# Side-chain replacements in an antibody Fv against a Kitasatospora protein

The target was the immunity protein 35 domain-containing protein from Kitasatospora.

Target sequence: MLSRSEAHDRAKEFLDQHYVNDPMTIVLQPELTAEHDWAWAVRFDSQEHLDTGDIFKAPFNRLLIVPKDGSPVHLAPTGFTMDQTAHYLGTGEHPGQQTEG

Starting Fv, numbered sequentially along each chain: VH: EVQLQESGPSLVKPSQTLSLTCSVTGDSVSKKSWSWIRKFPGNKLEYMGYINDEGEIYYHPSLKSRISITRDTSKNQYYLQLNSVTTEDTATYYCARNEAEYWGQGTSVTVSS VL: DIVLTQSPATLSVTPGDSVSLSCRASQSVSDRLHWYQQKSHESPRLLIKYAIILASGIPSRFSGSGSGTDFTLSINSVETEDFGMYFCQQLSKGTSTFGGGTKLEIK

Co-folded model of the target and the binder:
Amino acid sequence: MLSRSEAHDRAKEFLDQHYVNDPMTIVLQPELTAEHDWAWAVRFDSQEHLDTGDIFKAPFNRLLIVPKDGSPVHLAPTGFTMDQTAHYLGTGEHPGQQTEG
Amino acid sequence: EVQLQESGPSLVKPSQTLSLTCSVTGDSVSKKSWSWIRKFPGNKLEYMGYINDEGEIYYHPSLKSRISITRDTSKNQYYLQLNSVTTEDTATYYCARNEAEYWGQGTSVTVSS
Amino acid sequence: DIVLTQSPATLSVTPGDSVSLSCRASQSVSDRLHWYQQKSHESPRLLIKYAIILASGIPSRFSGSGSGTDFTLSINSVETEDFGMYFCQQLSKGTSTFGGGTKLEIK
């Protein structure tokens, strides 16, 4: 299972590749990392947004999910209700996969 | 400490241009983004637009034909100009830093004949 | 435009009660949602930024939750200084809008 430190390393690798062609300078916000049963929720932003406060300089989605079992890092799904987000963070089950009651 | 202060007329006649100034202390207008926000009677807030550190401008679509936001970095000020005002523009006007994390005290503007 | 719907419009409570205020967006805004408090004759004060992050100097009895379309501001054990208006603001690309507000008043 990945530690907090290992999760940050995985997050950095993902972000370096995901934003490789983007002029934004992506930085982790490790003080905001949250632990869930199956994953680390890792926050990030752009240095340009942090320096200037200009939201147009920020990435739209600033939350990564880093599964503890080493499964692929991914951007947190958007468009979920509060209940769907809590379910996903707690279980790893995506609402679009039809949760069985 | 960052402080923002609005100044300008409290009464404007319909069809005229409303011009407001935001004076900033404790921070540099050239290094951050700065916005104008207004609060109508009845507690409705409207985000009007902003100017960023590079001088780029963003306006609410409903205002884009009549609004102008500019700055003077040598005076550490930025400005709102709203053309062709009507009584519907009666509001308290606020300047704010960034995505509205610091607000000025607000200035009440009445549009009336 | 992204519409933010705040509920309830008015919430009457006794100091010491714990409360939750709702803000729902007409489409996803990711975590780009701020919460503000505004008392009579004062400017708005930032409470929560980006849905969950407590702003500097704000008491820990305030907290935010949610992402996407549904957001909640929670106040654990309301104090007399907490009465006033509460607004949410979304900061999606190229636009920003505010909710209609919730008035928190003494019962």
């Amino acid at each position: 299972m990945l530690s907090r430190s290992e999760a940050h390393d995985r997050a950095k690798e993902f972000l370096d590749q995901h934003y490789v062609n983007d002029p934004m300078t992506i930085v982790l916000q490790p003080e905001l990392t949250a632990e869930h049963d199956w994953a680390w929720a890792v926050r990030f932003d752009s240095q340009e947004h942090l320096d200037t406060g200009d939201i147009f300089k920020a990435p739209f989605n600033r939350l990564l999910i880093v599964p503890k079992d080493g499964s692929p890092v991914h951007l947190a799904p958007t468009g979920f209700t509060m209940d769907q987000t809590a379910h996903y963070l707690g279980t790893g089950e995506h609402p679009g996969q039809q949760t069985e009651g | 400490e960052v402080q923002l202060q609005e100044s300008g007329p409290s009464l404007v006649k319909p069809s005229q241009t409303l011009s407001l100034t935001c004076s900033v202390t404790g921070d540099s207008v050239s290094k951050k983004s700065w916005s104008w926000i207004r609060k109508f009677p009845g507690n409705k807030l409207e985000y009007m637009g902003y100017i960023n550190d590079e001088g780029e401008i963003y306006y609410h679509p409903s205002l884009k034909s009549r609004i102008s936001i500019t700055r003077d970095t040598s005076k550490n000020q930025y400005y709102l100009q709203l053309n062709s005002v009507t009584t519907e523009d009666t509001a308290t006007y606020y300047c704010a830093r960034n995505e509205a994390e610091y607000w000025g005290q607000g200035t009440s503007v009445t549009v009336s004949s | 435009d992204i519409v933010l719907t705040q509920s309830p419009a008015t919430l009457s409570v006794t100091p010491g009660d714990s409360v939750s205020l709702s803000c729902r967006a007409s489409q996803s805004v990711s975590d780009r949602l701020h919460w503000y408090q505004q008392k009579s004759h004062e400017s708005p004060r930032l409470l929560i930024k980006y849905a969950i992050i407590l702003a500097s100097g704000i008491p820990s009895r305030f907290s935010g939750s949610g992402s996407g379309t549904d957001f909640t501001l929670s106040i654990n054990s309301v104090e007399t200084e907490d009465f006033g208006m509460y607004f949410c603001q979304q900061l999606s690309k190229g636009t920003s809008t505010f909710g209609g507000g919730t008035k928190l008043e003494i019962k």

All structures and outcomes described here were predicted by a structural model and, though plausible, remain untested.

## Round 1: VH Y50R

The replacement Y50R in CDR-H2 improved predicted binding and became the baseline for the next round. The starting Fv could not be placed reliably on the target, whereas the variant adopted a defined position with VH Arg50 against target Phe56. Arginine can lie favorably along an aromatic ring, although without a dependable starting structure its advantage over tyrosine remained uncertain.

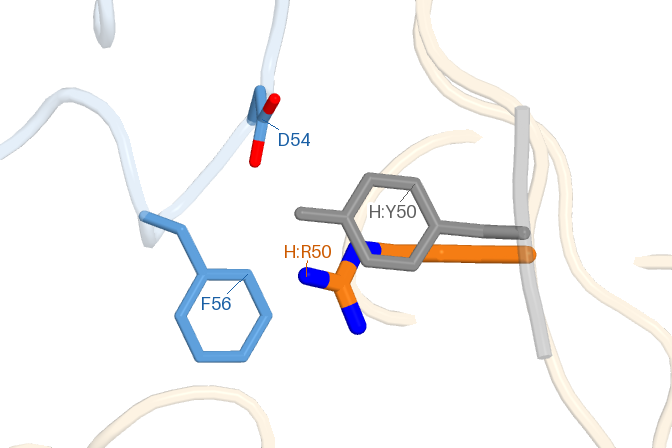
VH Y50R beside target Asp54 and Phe56, with the old side chain in gray, the new one in orange and target residues in blue. These views use one predicted model apiece and draw its polar contacts as dashes; the discussion ignores those that don't recur across predictions.

## Round 2: VL D31S

With D31S in CDR-L1, the Fv was far less likely to bind, by the model, and the baseline was kept. VL Asp31 had formed a salt bridge with target Arg62. Serine is polar but uncharged, and losing that attraction probably explained why no reliable binding mode emerged.

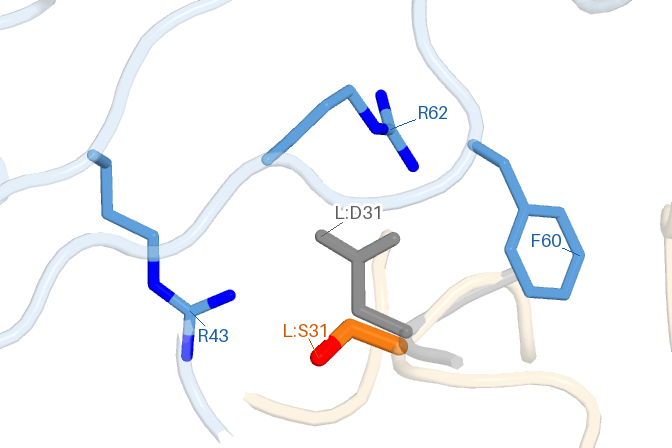
VL D31S superimposed on the baseline pose, with target Arg43, Phe60 and Arg62.

## Round 3: VL S28D

Predicted binding improved with S28D in CDR-L1, which was carried forward. VL Ser28 had touched target Thr78 and hydrogen-bonded to its backbone. Aspartate also hydrogen-bonded to Thr78, while extending its packing to target Phe60 and Gly79, and VH Glu99 gained contact with target Gly53. The larger side chain appeared to span the neighboring target loops better.

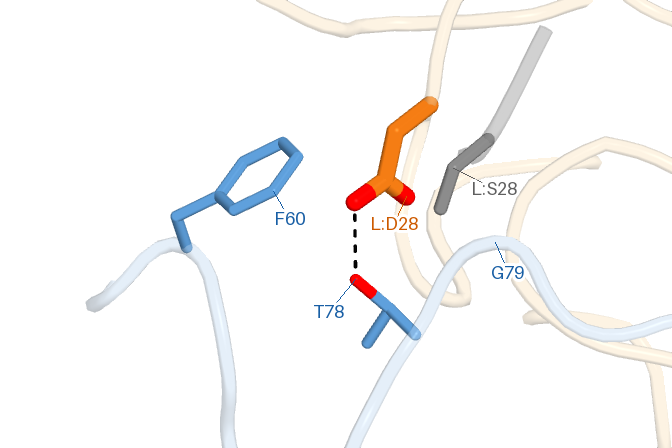
VL S28D with target Phe60, Thr78 and Gly79.

## Round 4: VL D31I

D31I greatly reduced predicted binding and was discarded. In the current baseline, VL Asp31 formed salt bridges with both Arg43 and Arg62 of the target. The isoleucine variant had no well-defined placement, consistent with a branched hydrocarbon being a poor partner for positively charged groups.

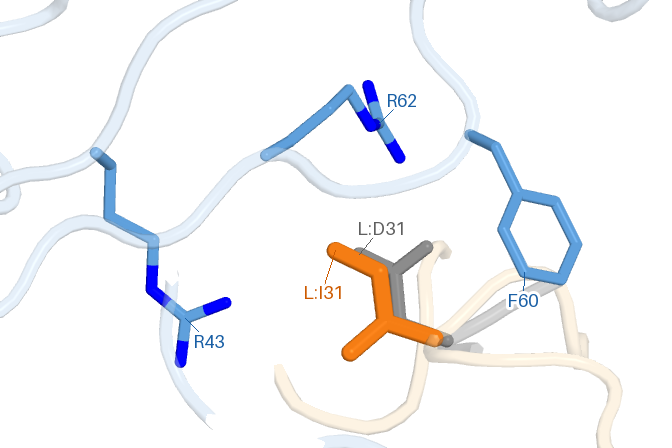
VL D31I with target Arg43, Phe60 and Arg62.

## Round 5: VL D31G and S92L

Together, D31G and the CDR-L3 replacement S92L made binding much less likely in the model, and neither was retained. Glycine removed the side chain that paired with target Arg43 and Arg62, while leucine enlarged a serine that had only grazed target Phe56 and Phe60. No dependable complex resulted. Earlier rounds pointed to the missing aspartate as a sufficient cause, leaving the effect of S92L unknown.

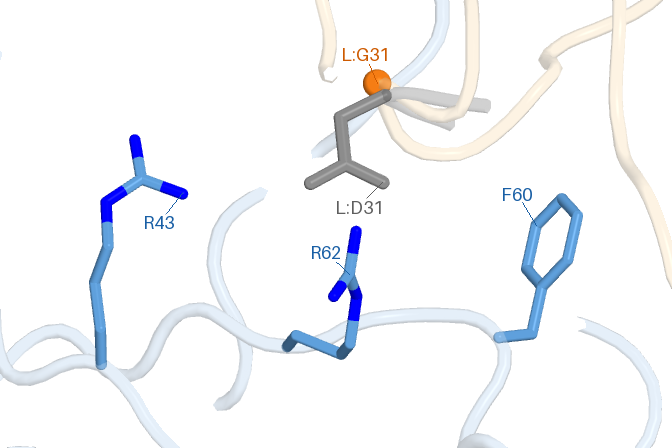
VL D31G overlaid on the baseline pose, with target Arg43, Phe60 and Arg62.

## Round 6: VL S30D

Predicted binding was reduced by S30D in CDR-L1, so serine stayed. VL Ser30 had rested against target Phe60 and hydrogen-bonded to its backbone. Aspartate kept the packing but lost the bond, perhaps because a carboxylate cannot donate a hydrogen bond as a hydroxyl can.

The disturbance spread: VL Asp28 lost its packing against target Phe60 and Thr78, and VL Lys93 parted from Phe60. Although VL Ile52 gained contact with target Arg43, VL Arg32 came close to the similarly charged target Arg62.

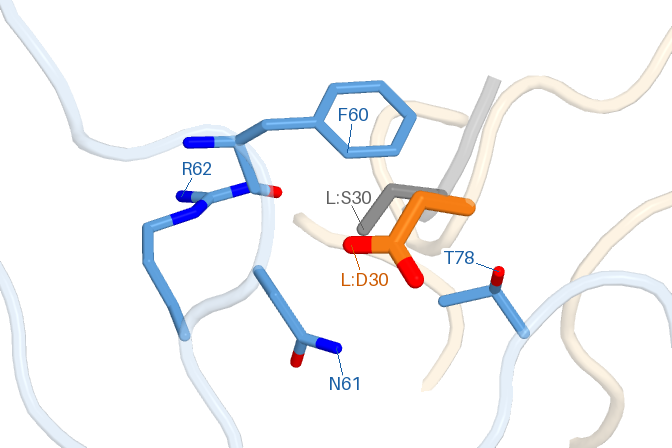
VL S30D with target Phe60, Asn61, Arg62 and Thr78.

## Round 7: VL D31Y

The D31Y variant was far less likely to bind, according to the model, and was set aside. The salt bridges to target Arg43 and Arg62 were lost, and the Fv's position became uncertain. An aromatic ring can associate with arginine, but here it seemed no substitute for a negative charge.

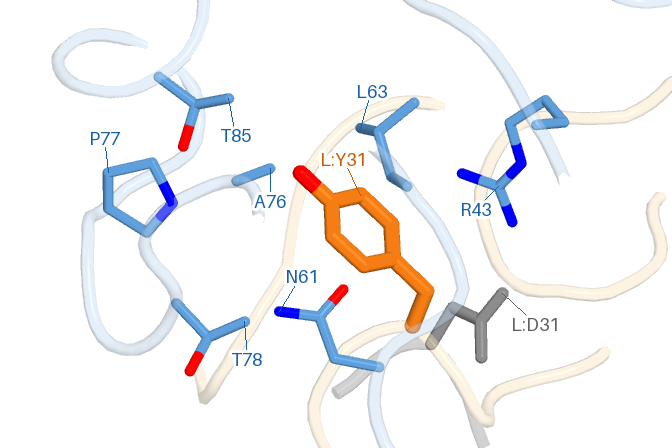
VL D31Y with target residues including Arg43, Asn61, Leu63 and Thr78.

## Round 8: VH E99D

E99D in CDR-H3 left predicted binding essentially unchanged and was not adopted. VH Glu99 had hydrogen-bonded to target His49 and lain against target Gly53. The shorter aspartate kept only the Gly53 contact, and VL Asp70 separated from target Thr81. Neither lost interaction appeared to contribute much.

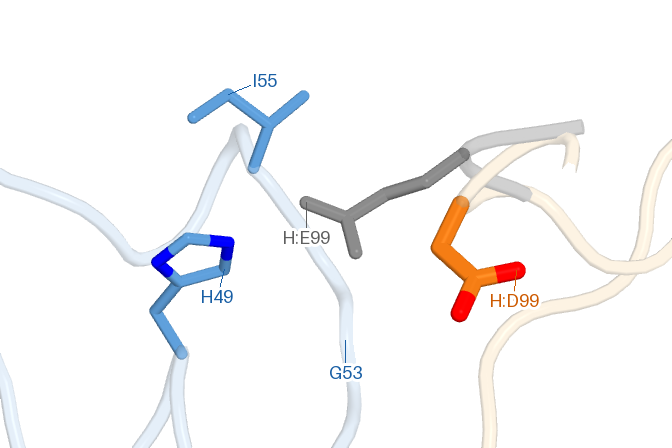
VH E99D with target His49, Gly53 and Ile55.

## Round 9: VH E54D and VL Y50F

Combining E54D in CDR-H2 with Y50F in CDR-L2 sharply reduced predicted binding, and the baseline stood. VH Glu54 had formed a salt bridge with target Lys57, which the shorter aspartate scarcely reached. VL Phe50 still met target Ile55 and Arg62 but, lacking the tyrosine hydroxyl, lost the hydrogen bond to target His49 along with the packing there. The Fv also shifted on the target. Both replacements were chemically conservative, yet each removed a polar interaction, and either could have caused the decline.

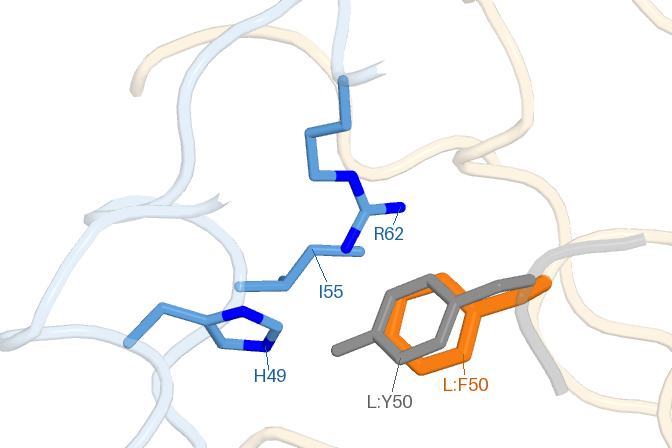
VL Y50F with target His49, Ile55 and Arg62.

## Round 10: VH D53S and E99N

With D53S in CDR-H2 and E99N in CDR-H3, the modelled Fv was about as likely to bind as before, and neither was kept. VH Asp53 had touched target Thr52 and formed a salt bridge with Lys57, but also lay near the negative target Asp54. Serine gave up attraction and repulsion alike, which may have offset each other.

VH Asn99 exchanged the hydrogen bond to target His49 for one to the Gly53 backbone and rested on Ile55, while VL Ser30 gained contact with target Thr78. Compensation between the replacements was therefore also possible.

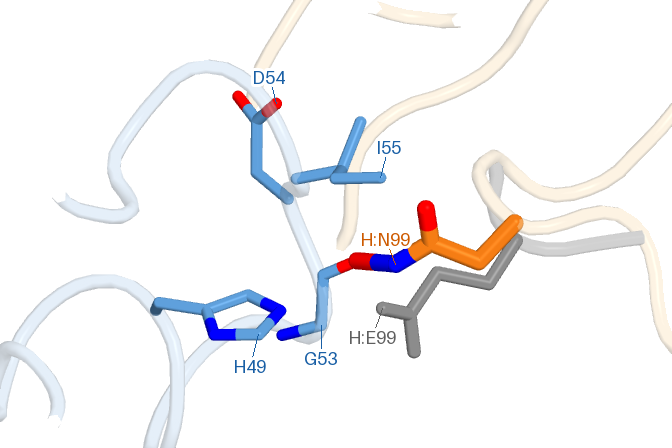
VH E99N with target His49, Gly53, Asp54 and Ile55.

## Round 11: VL R32L and L91F

R32L in CDR-L1 and L91F in CDR-L3 jointly improved predicted binding, and both entered the baseline. VL Leu32 preserved the arginine's packing against target Ile55 and Phe60 while giving up hydrogen bonds to the backbone of Ala58 and Pro59. VL Phe91, like the leucine before it, contacted target Ile55 and Phe56.

Elsewhere, target Thr78 gained packing from VL Ser30 and a main-chain hydrogen bond with VL Gly68, whereas VH Asp53 left target Thr52 and VL Asp70 left target Thr81. The new pair plausibly fitted the hydrophobic patch better, though the gain could not be assigned to either alone.

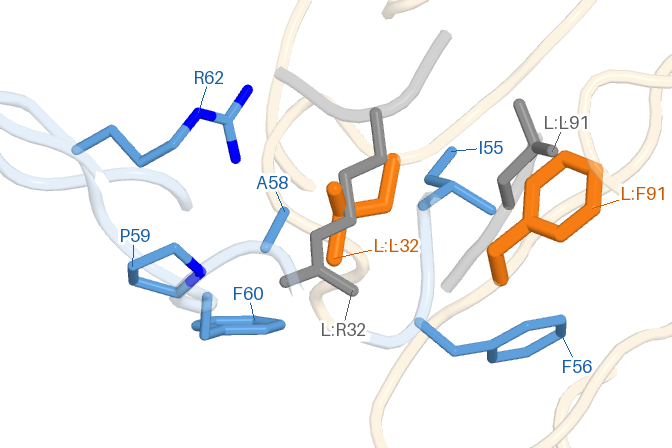
VL R32L and L91F with target residues including Ile55, Phe56 and Phe60.

## Round 12: VL L54Q

Predicted binding was much the same after L54Q in CDR-L2, and leucine was retained. Neither side chain made a persistent contact with the target, which probably explained why the change in polarity mattered so little.

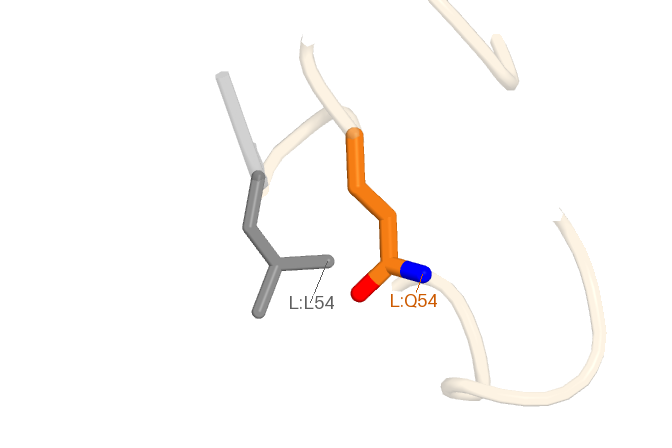
VL L54Q, with no target residue near enough to be drawn.

## Round 13: VL F91M

F91M made the Fv far less likely to bind, by the model, and was rejected. VL Phe91 had contacted both Ile55 and Phe56 of the target, but methionine reached only Ile55, and VL Ser30 lost contact with target Thr78. New polar interactions from VH Arg50 and Asn52 to target Asp54, and packing of VH Asp53 against target Thr52, did not compensate. Since leucine had also reached Phe56, a shape able to meet both residues seemed more important than hydrophobicity alone.

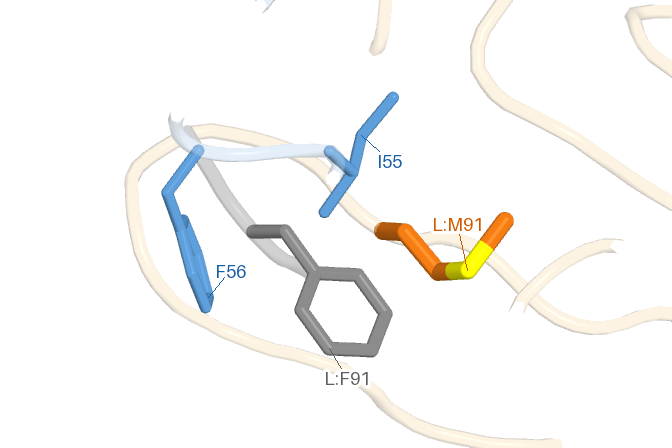
VL F91M with target Ile55 and Phe56.

## Round 14: VL L32A

L32A reduced predicted binding, leaving the baseline intact. Where VL Leu32 had packed against target Ile55 and Phe60, alanine merely brushed Arg62. VL Tyr50 also lost contact with target Ile55, as did VL Ser30 and Gly68 with target Thr78, although VH Ser33 and Asn52 gained hydrogen bonds to target Thr52 and Asp54, respectively. Bulk at this position apparently helped to seat the surrounding VL residues.

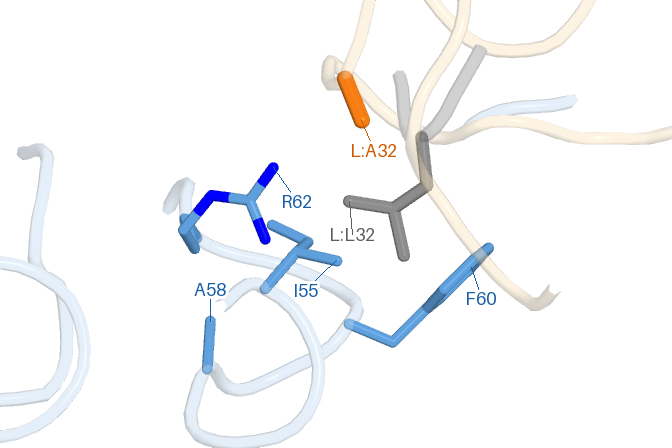
VL L32A with target Ile55, Ala58, Phe60 and Arg62.

## Round 15: VH S33G

With S33G in CDR-H1, the Fv was more likely to bind, by the model, and the replacement was kept. Serine and glycine both made only marginal contact with target Asp54, so direct contacts did not explain the gain. VH Asp53 no longer lay close to that acidic residue, suggesting an indirect relief of repulsion.

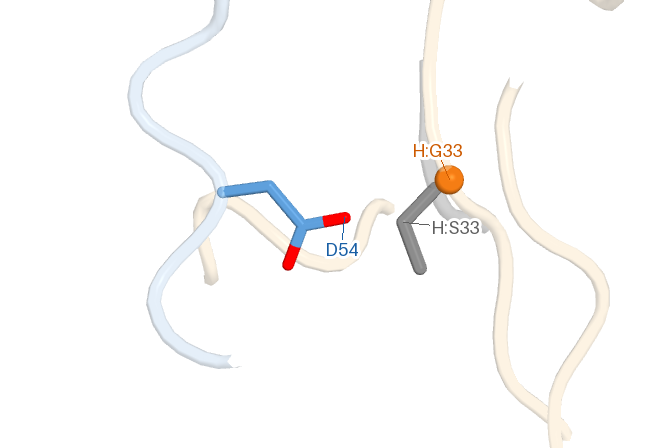
VH S33G with target Asp54.

## The resulting design and the target's preferences

The best design combined VH S33G and Y50R with VL S28D, R32L and L91F. Its predicted binding was greatly improved over the start, and its interface was modelled with confidence.

Final sequence: VH: EVQLQESGPSLVKPSQTLSLTCSVTGDSVSKKGWSWIRKFPGNKLEYMGRINDEGEIYYHPSLKSRISITRDTSKNQYYLQLNSVTTEDTATYYCARNEAEYWGQGTSVTVSS VL: DIVLTQSPATLSVTPGDSVSLSCRASQDVSDLLHWYQQKSHESPRLLIKYAIILASGIPSRFSGSGSGTDFTLSINSVETEDFGMYFCQQFSKGTSTFGGGTKLEIK

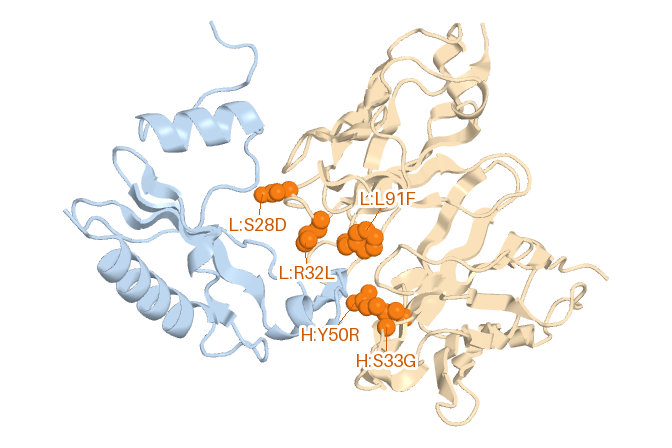
The whole final complex, with the target in pale blue, the Fv in pale orange and side chains differing from the start as orange spheres.

The predictions favored substantial nonpolar side chains over target Ile55, Phe56 and Phe60, supplied by VL Leu32 and Phe91, with VH Arg50 also covering Phe56. VH Tyr47 and Asn98 and VL Lys93 and Ser96 lined this patch but were never varied.

Around it, the model preferred precisely placed polar groups: the negative charge of VL Asp31 at target Arg62, the hydroxyl of VL Ser30 at the target Phe60 backbone, and VL Asp28 at target Thr78, whose backbone also bonded to VL Ser67 and Gly68. Glycine was preferred to serine at VH position 33, while VH position 99 and VL position 54 tolerated the replacements tried.

The predictions argued against neutralizing VL Asp31, making VL Ser30 acidic, shrinking VL Leu32 to alanine, exchanging VL Phe91 for methionine, or simultaneously shortening VH Glu54 and removing the hydroxyl of VL Tyr50.